Researcher: The target is the bacterial ribosomal silencing factor RsfS: MDSKEKALKTAEFLHDKKAQDIKILELKELTIITDYFVICSAESTTQVKALAEYLQETMQQEGYKLYGIEGFSHAHWVLMDYGDVIVHIFLEETRRYYDLERLWLDAPRIQIEKITSDKSRAVYR

The starting design is an antibody Fv, numbered sequentially along each chain: VH: EVQLVESGGGLVQPGGSLRLSCAASGFDIDRYFIHWVRQAPGKGLEWVAYIRLSIGTTDYADSVKGRFTISADTSKNTAYLQMNSLRAEDTAVYYCSRYRIILFGTLIGDYWGQGTLVTVSS VL: DIQMTQSPSSLSASVGDRVTITCRASQAIRFLLAWYQQKPGKAPKLLIYAASSLQSGVPSRFSGSGSGTDFTLTISSLQPEDFATYYCQSTAKRITFGQGTKVEIK

A model of the two together, with the target as the first chain:
């Protein structure tokens, strides 16, 4: 399994469920923890939970194993561990407070491009 | 309760082999990193190896590459360190530790065993 | 490999003293540094992760700072139970411990 393809797939599912400000950080050369972070925002704790539940369902259907989930009940910051991809679902204000992207400022970002709405498919470069 | 129990240490001659066990309880080893860290008498901590079962990755310190092999048996919830071609400088207390990914994407050793002594005498 | 160099290698201090221990990485490791405490005959105990975040259950007199290559562990008012050896650990691409700093009672 290509970890980049897995990261792009998680971003597509989160986008389909209306996650905001989706970013993909490449960590493969920076840490042993994972190859990619996929980071997104939601406007409410209800939306954070809905994103996490939707991602878990769609990833399971694609055959990806969830190894751990942290923070789901409080839902200000949910971490979903897919091994070589770690997904961070933030309440918007919590994302700004912790500023995880600044801590990883030198990690390459994968550019997310969207094509027409008829092909809800992102091209990442 | 999270526990890690090392076993299998003992006295061995140089060039010999030994297998250490790290029996885990209170958590599934396939959700974490299992690390081996050793400490020679009167010396500091030295990382030896890790295994991450979730994605099938391992790595080793340069001092043990080619001689030591880390493995695990999920049905027994146990990690192993196979030590071959042992040398006097491998004499140490060997700890196993559970490492987990935490917020900010850092890795911490949050539970440790009590250690098992390996003595390699010439 | 990344080399982690601690300073000093040992120190003597009295109860109530402020103690500062430094750790330098041979390459930049951002904030990917942890501090551990080890008492004789015991396994290490995590104190600080992500350079400055205090582990649950660790007294607030412990603090960490730094990023990149230079890191500091501070004990603001040394207590009798703080006499131990302290290790920094890189958790970047390579996992490496510092050589340790022994804190002894004066």
């Amino acid at each position: 399994m290509d970890s980049k393809e897995k990261a792009l797939k998680t971003a597509e599912f989160l986008h389909d469920k209306k996650a905001q400000d989706i970013k993909i950080l490449e960590l493969k050369e920076l840490t042993i923890i994972t190859d990619y972070f996929v980071i997104c925002s939601a406007e409410s704790t209800t939306q954070v939970k809905a994103l996490a539940e939707y991602l878990q369902e769609t990833m399971q259907q694609e055959g990806y194993k969830l190894y751990g989930i942290e923070g789901f009940s409080h839902a200000h910051w949910v971490l979903m561990d897919y091994g070589d991809v770690i997904v961070h679902i933030f309440l918007e204000e919590t994302r700004r407070y912790y500023d995880l992207e600044r801590l990883w400022l030198d990690a390459p970002r994968i550019q997310i491009e969207k094509i027409t709405s008829d092909k809800s498919r992102a091209v990442y470069r | 309760e999270v526990q890690l129990v090392e076993s299998g240490g003992g006295l061995v001659q140089p060039g010999g082999s030994l297998r250490l066990s790290c029996a885990a309880s209170g958590f599934d080893i396939d959700r974490y990193f299992i690390h081996w860290v050793r400490q020679a008498p009167g010396k500091g901590l030295e990382w030896v190896a890790y295994i991450r079962l979730s994605i099938g990755t391992t790595d080793y310190a340069d001092s043990v590459k080619g001689r030591f092999t880390i493995s695990a048996d999920t049905s027994k919830n146990t990690a192993y360190l196979q030590m071959n071609s042992l040398r006097a400088e491998d004499t140490a207390v060997y700890y196993c530790s559970r490492y987990r990914i935490i917020l900010f994407g850092t890795l911490i050793g949050d539970y440790w065993g009590q250690g098992t002594l390996v003595t390699v005498s010439s | 490999d990344i080399q982690m160099t601690q300073s000093p290698s040992s120190l003597s201090a009295s109860v109530g003293d402020r103690v500062t221990i430094t750790c330098r990485a041979s390459q930049a490791i951002r904030f990917l540094l942890a501090w551990y405490q080890q008492k004789p005959g015991k396994a290490p105990k995590l104190l600080i992760y992500a350079a400055s975040s205090l582990q649950s259950g660790v007294p607030s007199r412990f603090s960490g700072s730094g990023s990149g290559t230079d890191f500091t562990l501070t004990i603001s008012s040394l207590q009798p139970e703080d006499f131990a050896t302290y290790y920094c650990q890189s958790t970047a691409k390579r996992i490496t411990f510092g050589q340790g700093t022994k804190v002894e009672i004066k």

How does it sit?

Modeller: The heavy-chain CDR3 lays Ile101, Leu103, Phe104 and Leu107 across a hydrophobic surface made of the target's Ile32, Ile33, Trp77, Ile86 and Tyr98. Beside it, heavy-chain Arg52 forms a salt bridge with the target's Asp81. The light-chain CDR1 gathers around the target's Trp104, with light-chain Arg30 reaching the target's Asp106. These structures, and every change in binding we discuss, are computed and have not been confirmed by measurement.

Researcher: The first trial puts alanine in place of heavy-chain Ser54 and threonine in place of heavy-chain Ile102. Is the interaction likely to be reinforced?

Modeller: Yes, it is predicted to be reinforced, and this becomes the running best. In CDR2, alanine keeps serine's contact with the target's Tyr67, including a hydrogen bond made by the binder's backbone, so the hydroxyl seems dispensable. Thr102 grazes the target's Leu79, where isoleucine had no steady partner, and heavy-chain Phe33 now meets the target's Ile32. Neither substitution can be credited alone.

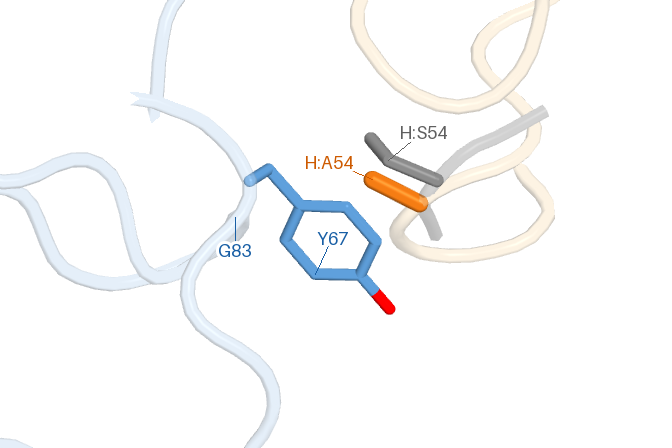
Alanine in place of heavy-chain Ser54 near the target's Tyr67 and Gly83, with the old side chain gray, the new one orange and target residues blue. The close-ups each come from a single predicted structure, whose polar contacts are dashed; the text follows the consensus of the predictions, so the two can differ.

Researcher: Would histidine in place of both heavy-chain Arg31 and light-chain Phe31 bind less well than the running best?

Modeller: No, it is predicted to bind better, and both are carried forward. Each sits in its chain's CDR1. The heavy-chain histidine, like arginine, touches the target's Tyr67 and hydrogen-bonds to its backbone. The light-chain histidine keeps phenylalanine's contacts with the target's Leu103 and Trp104. A new salt bridge between heavy-chain Arg100 and the target's Glu70 may contribute, but I cannot assign it to either substitution.

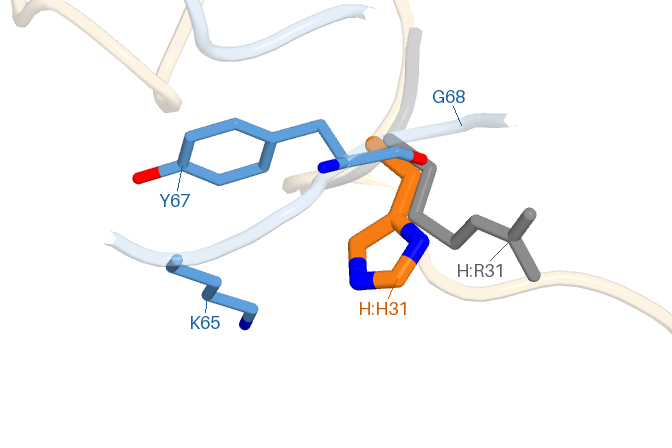
Histidine in place of heavy-chain Arg31, with the target's Lys65, Tyr67 and Gly68.

Researcher: Should leucine in place of that heavy-chain His31 be considered a gain-of-binding variant?

Modeller: No, it is predicted to lose binding, so histidine stays. Leucine still rests against the target's Tyr67, but its side chain cannot form the hydrogen bond to that backbone. This suggests the position needs more than hydrophobic contact.

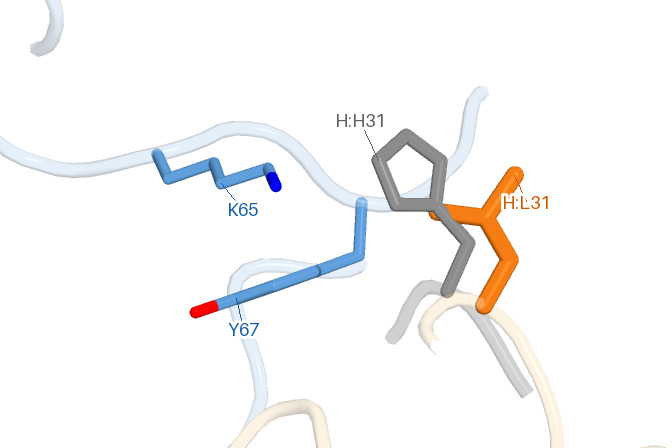
Leucine in place of heavy-chain His31, with the target's Lys65 and Tyr67.

Researcher: Is glutamate in place of heavy-chain Leu103 an upgrade or a downgrade?

Modeller: A predicted downgrade. This CDR3 leucine covers the target's Trp77 and Leu79, while glutamate holds only Trp77, and the salt bridge from heavy-chain Arg100 to the target's Glu70 disappears. A carboxylate is probably ill suited to a greasy patch with an acidic neighbour.

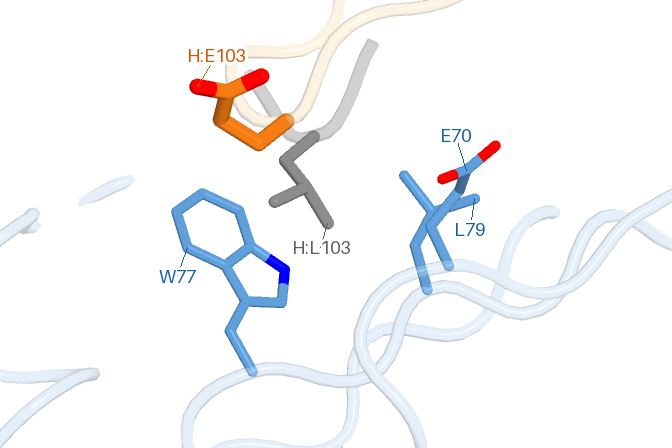
Glutamate in place of heavy-chain Leu103, with the target's Glu70, Trp77 and Leu79.

Researcher: Would you expect glutamine in place of heavy-chain His31, together with threonine in place of light-chain Lys93, to help engagement?

Modeller: No, I expect the pair to hinder it, and neither is kept. Glutamine touches the target's Tyr67 but misses the backbone hydrogen bond, despite being polar. In the light-chain CDR3, threonine gives up lysine's hydrogen bond to the target's Lys28 backbone and its contact with Thr31, touching Leu30 instead. Either loss could be responsible.

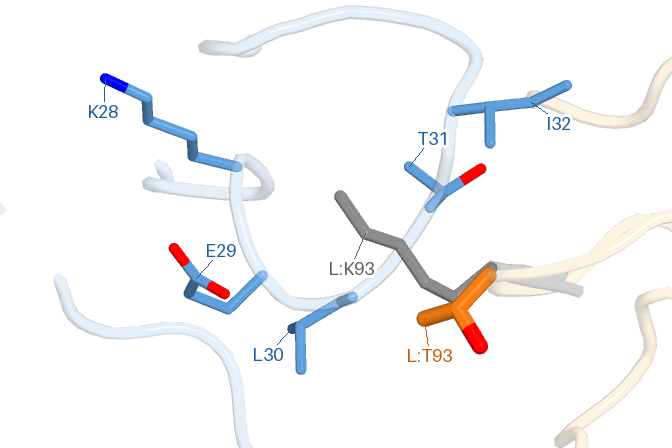
Threonine in place of light-chain Lys93, with the target's loop from Lys28 to Ile32.

Researcher: Is tyrosine in place of light-chain Arg30 likely to reinforce the interaction?

Modeller: No, the prediction is that it undermines it. Arginine lies along the target's Leu30 and Trp104 and forms a salt bridge with Asp106. Tyrosine keeps Leu30 and hydrogen-bonds to Asp106, but loses Trp104. A neutral hydroxyl seems a poor trade for the charge pair and the tryptophan contact.

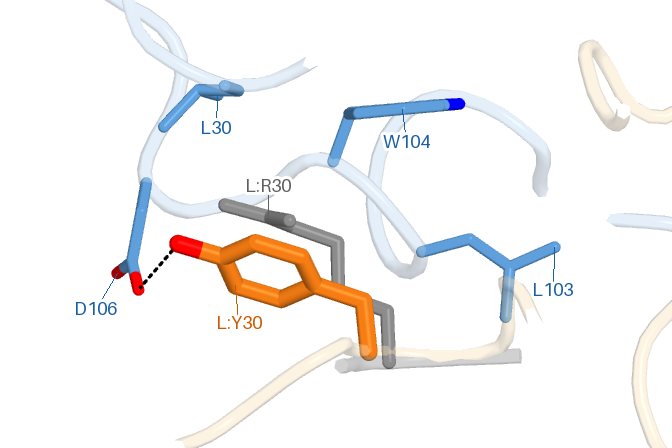
Tyrosine in place of light-chain Arg30, with the target's Leu30, Trp104 and Asp106.

Researcher: Would tryptophan in place of heavy-chain Arg52 bind less well than the running best?

Modeller: Yes, far less well in the prediction. This CDR2 arginine pairs with the target's Asp81 and hydrogen-bonds to the backbones of Ile33 and Gly83. Tryptophan leans against those last two residues but makes none of the polar bonds, and light-chain Arg30 also slips off the target's Leu30. Bulk apparently cannot replace the charged, hydrogen-bonding tip.

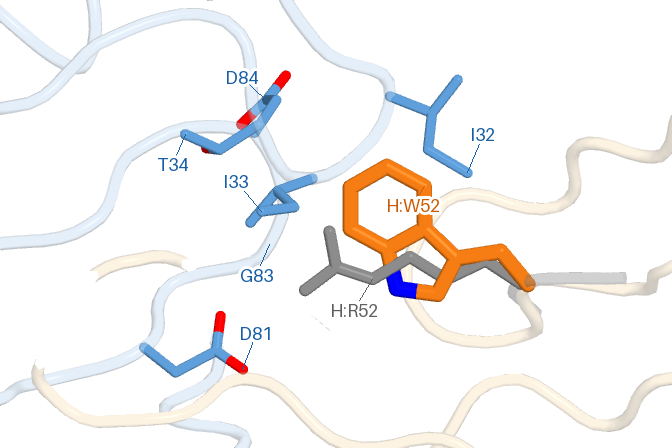
Tryptophan in place of heavy-chain Arg52, with the target's Ile33, Asp81 and Gly83.

Researcher: Does isoleucine in place of heavy-chain Asp30 count as a gain-of-binding variant?

Modeller: No, its computed binding falls. The CDR1 aspartate forms a salt bridge with the target's Lys65, whereas isoleucine finds no lasting partner. The likely cost is that lost charge pair.

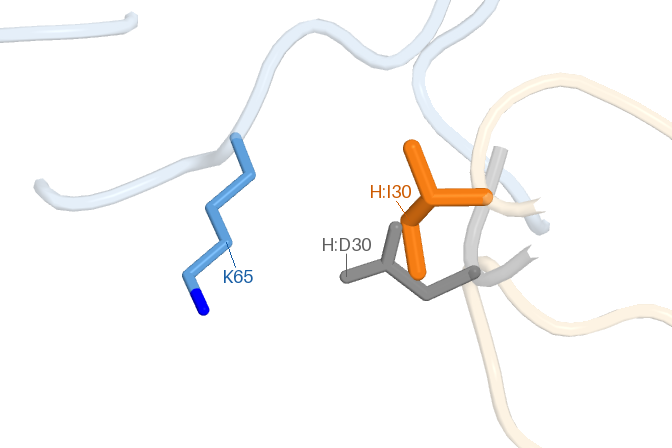
Isoleucine in place of heavy-chain Asp30, with the target's Lys65.

Researcher: Is tyrosine in place of heavy-chain Ile55 an upgrade or a downgrade?

Modeller: It is modelled as a downgrade, so isoleucine remains. Both side chains reach from CDR2 to the target's Gly83 and Asp84, and tyrosine adds hydrogen bonds to Lys6, Asp84 and the Tyr82 backbone. The contacts do not explain this result, and extra hydrogen bonds evidently guarantee nothing.

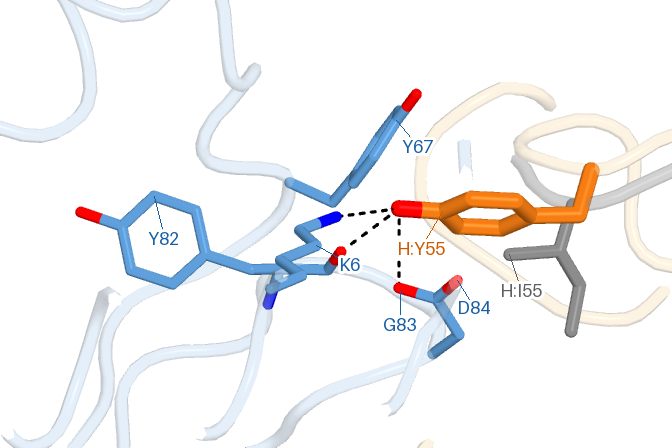
Tyrosine in place of heavy-chain Ile55, with the target's Lys6, Tyr82, Gly83 and Asp84.

Researcher: Would you expect arginine in place of heavy-chain Ile101, plus tyrosine in place of heavy-chain Phe104, to help engagement?

Modeller: No, they are predicted to hinder it severely. Arginine keeps isoleucine's contacts with the target's Ile33 and Ile86, adding an Ile33 backbone hydrogen bond and a salt bridge with Asp81. Tyrosine leaves phenylalanine's partners, the target's Trp77 and Tyr98, for Leu103 and a backbone hydrogen bond with Trp104. Light-chain Lys93 gains a salt bridge with the target's Glu29, but heavy-chain Arg100 loses Glu70 and heavy-chain His31 no longer rests against Tyr67. Added polarity may unsettle the hydrophobic CDR3, though the blame cannot be divided.

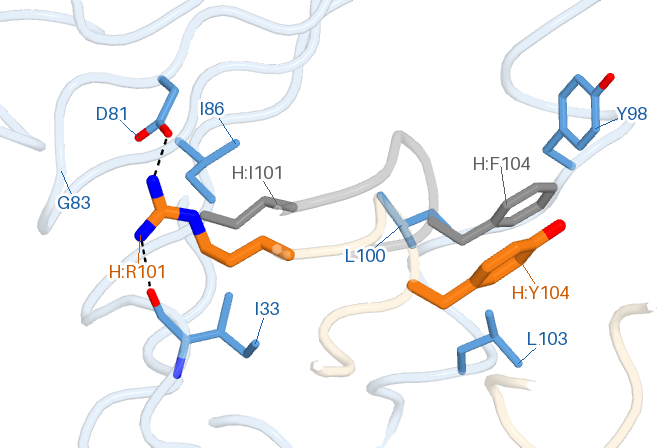
Arginine in place of heavy-chain Ile101 and tyrosine in place of heavy-chain Phe104, with the target's Ile33, Asp81, Ile86, Tyr98 and Leu103.

Researcher: Is phenylalanine in place of light-chain Leu32 likely to reinforce the interaction?

Modeller: No, the modelled interaction weakens. Either side chain touches the target's Trp104, but with phenylalanine, light-chain Arg30 loses its contact with the target's Leu30. The larger ring may crowd CDR1 without gaining a partner.

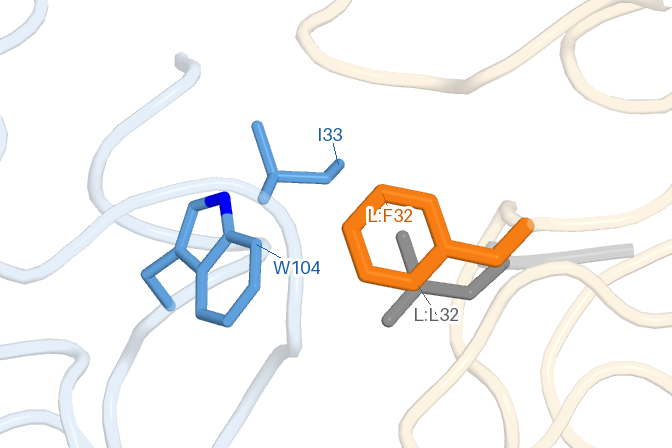
Phenylalanine in place of light-chain Leu32, with the target's Ile33 and Trp104.

Researcher: Would arginine in place of heavy-chain Ile55 bind less well than the running best?

Modeller: No, it is expected to bind better, and it becomes the running best. Arginine keeps the target's Gly83 and leaves Asp84, now touching Thr34, hydrogen-bonding to the Ile32 backbone and forming a salt bridge with Asp35. Heavy-chain Arg52 gives up its Ile33 and Gly83 contacts but retains Asp81. A long, positive side chain plausibly suits this acidic region, supplying a charge pair that isoleucine and tyrosine cannot.

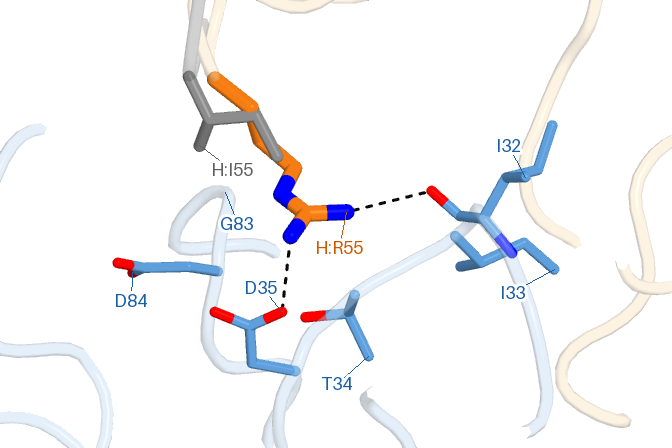
Arginine in place of heavy-chain Ile55, with the target's Ile32, Thr34, Asp35 and Gly83.

Researcher: With that in place, should histidine in place of heavy-chain Arg52 be considered a gain-of-binding variant?

Modeller: No, it shows a large predicted loss, and Arg52 stays. Histidine makes no steady contact. Heavy-chain Arg55 moves over to the target's Asp81 and the Ile33 and Gly83 backbones, abandoning Ile32, Thr34 and Asp35. It seems that one arginine cannot serve both aspartates.

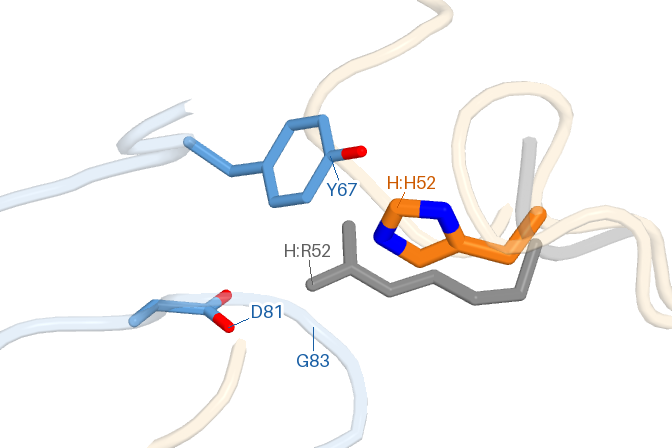
Histidine in place of heavy-chain Arg52, with the target's Tyr67, Asp81 and Gly83.

Researcher: Is aspartate in place of heavy-chain Arg52, with methionine in place of light-chain His31, an upgrade or a downgrade?

Modeller: A large predicted downgrade, so neither is kept. Aspartate cannot pair with the target's Asp81 and finds no other partner, and heavy-chain Arg55 again leaves Asp35 to fill in. Methionine keeps the target's Leu103 but loses Trp104. The other Arg52 variants make that position the likelier cause, although methionine may contribute.

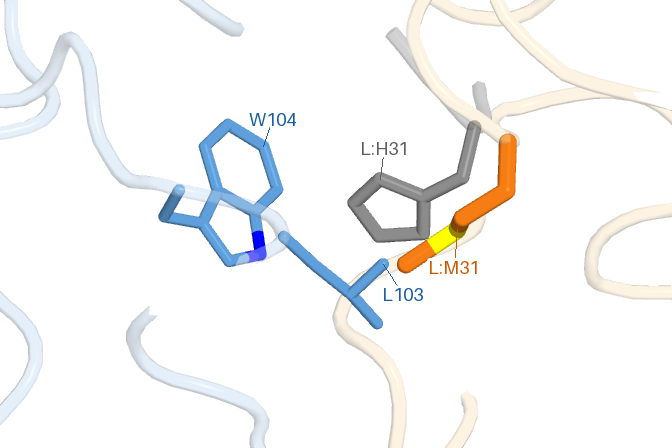
Methionine in place of light-chain His31, with the target's Leu103 and Trp104.

Researcher: Which design is best overall?

Modeller: The one with heavy-chain His31, Ala54, Arg55 and Thr102 and light-chain His31. It is predicted to bind far better than the start, with a confidently modelled interface.

Its sequence is: VH: EVQLVESGGGLVQPGGSLRLSCAASGFDIDHYFIHWVRQAPGKGLEWVAYIRLARGTTDYADSVKGRFTISADTSKNTAYLQMNSLRAEDTAVYYCSRYRITLFGTLIGDYWGQGTLVTVSS VL: DIQMTQSPSSLSASVGDRVTITCRASQAIRHLLAWYQQKPGKAPKLLIYAASSLQSGVPSRFSGSGSGTDFTLTISSLQPEDFATYYCQSTAKRITFGQGTKVEIK

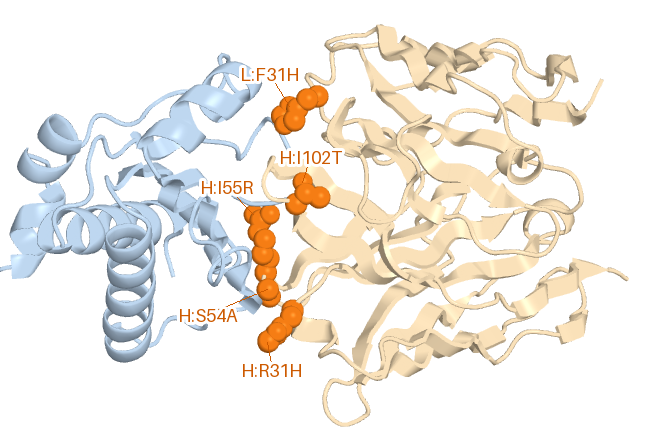
The whole final complex, with the target pale blue, the binder pale orange and the side chains that differ from the start as orange spheres.

Researcher: What does this target want from a binder?

Modeller: The predictions favor a hydrophobic centre with matched charges around it. Heavy-chain Ile101, Leu103, Phe104 and Leu107 cover the target's nonpolar surface, helped by heavy-chain Phe33 and Tyr50 and light-chain Ile95 at the target's Ile32. Arginine is favored at heavy-chain 52 for the target's Asp81, at heavy-chain 55 for Asp35 and at light-chain 30 for Asp106. Heavy-chain Arg100 meets the target's Glu70, and heavy-chain Asp30 meets Lys65. Heavy-chain 31 appears to need a side chain that hydrogen-bonds to the target's Tyr67 backbone, as histidine does, while light-chain His31 and Leu32 suit the target's Trp104.

The predictions argue against replacing heavy-chain Arg52, putting charge into the hydrophobic CDR3 positions, trading salt bridges for neutral contacts, and adding larger aromatic rings at heavy-chain 55 or light-chain 32.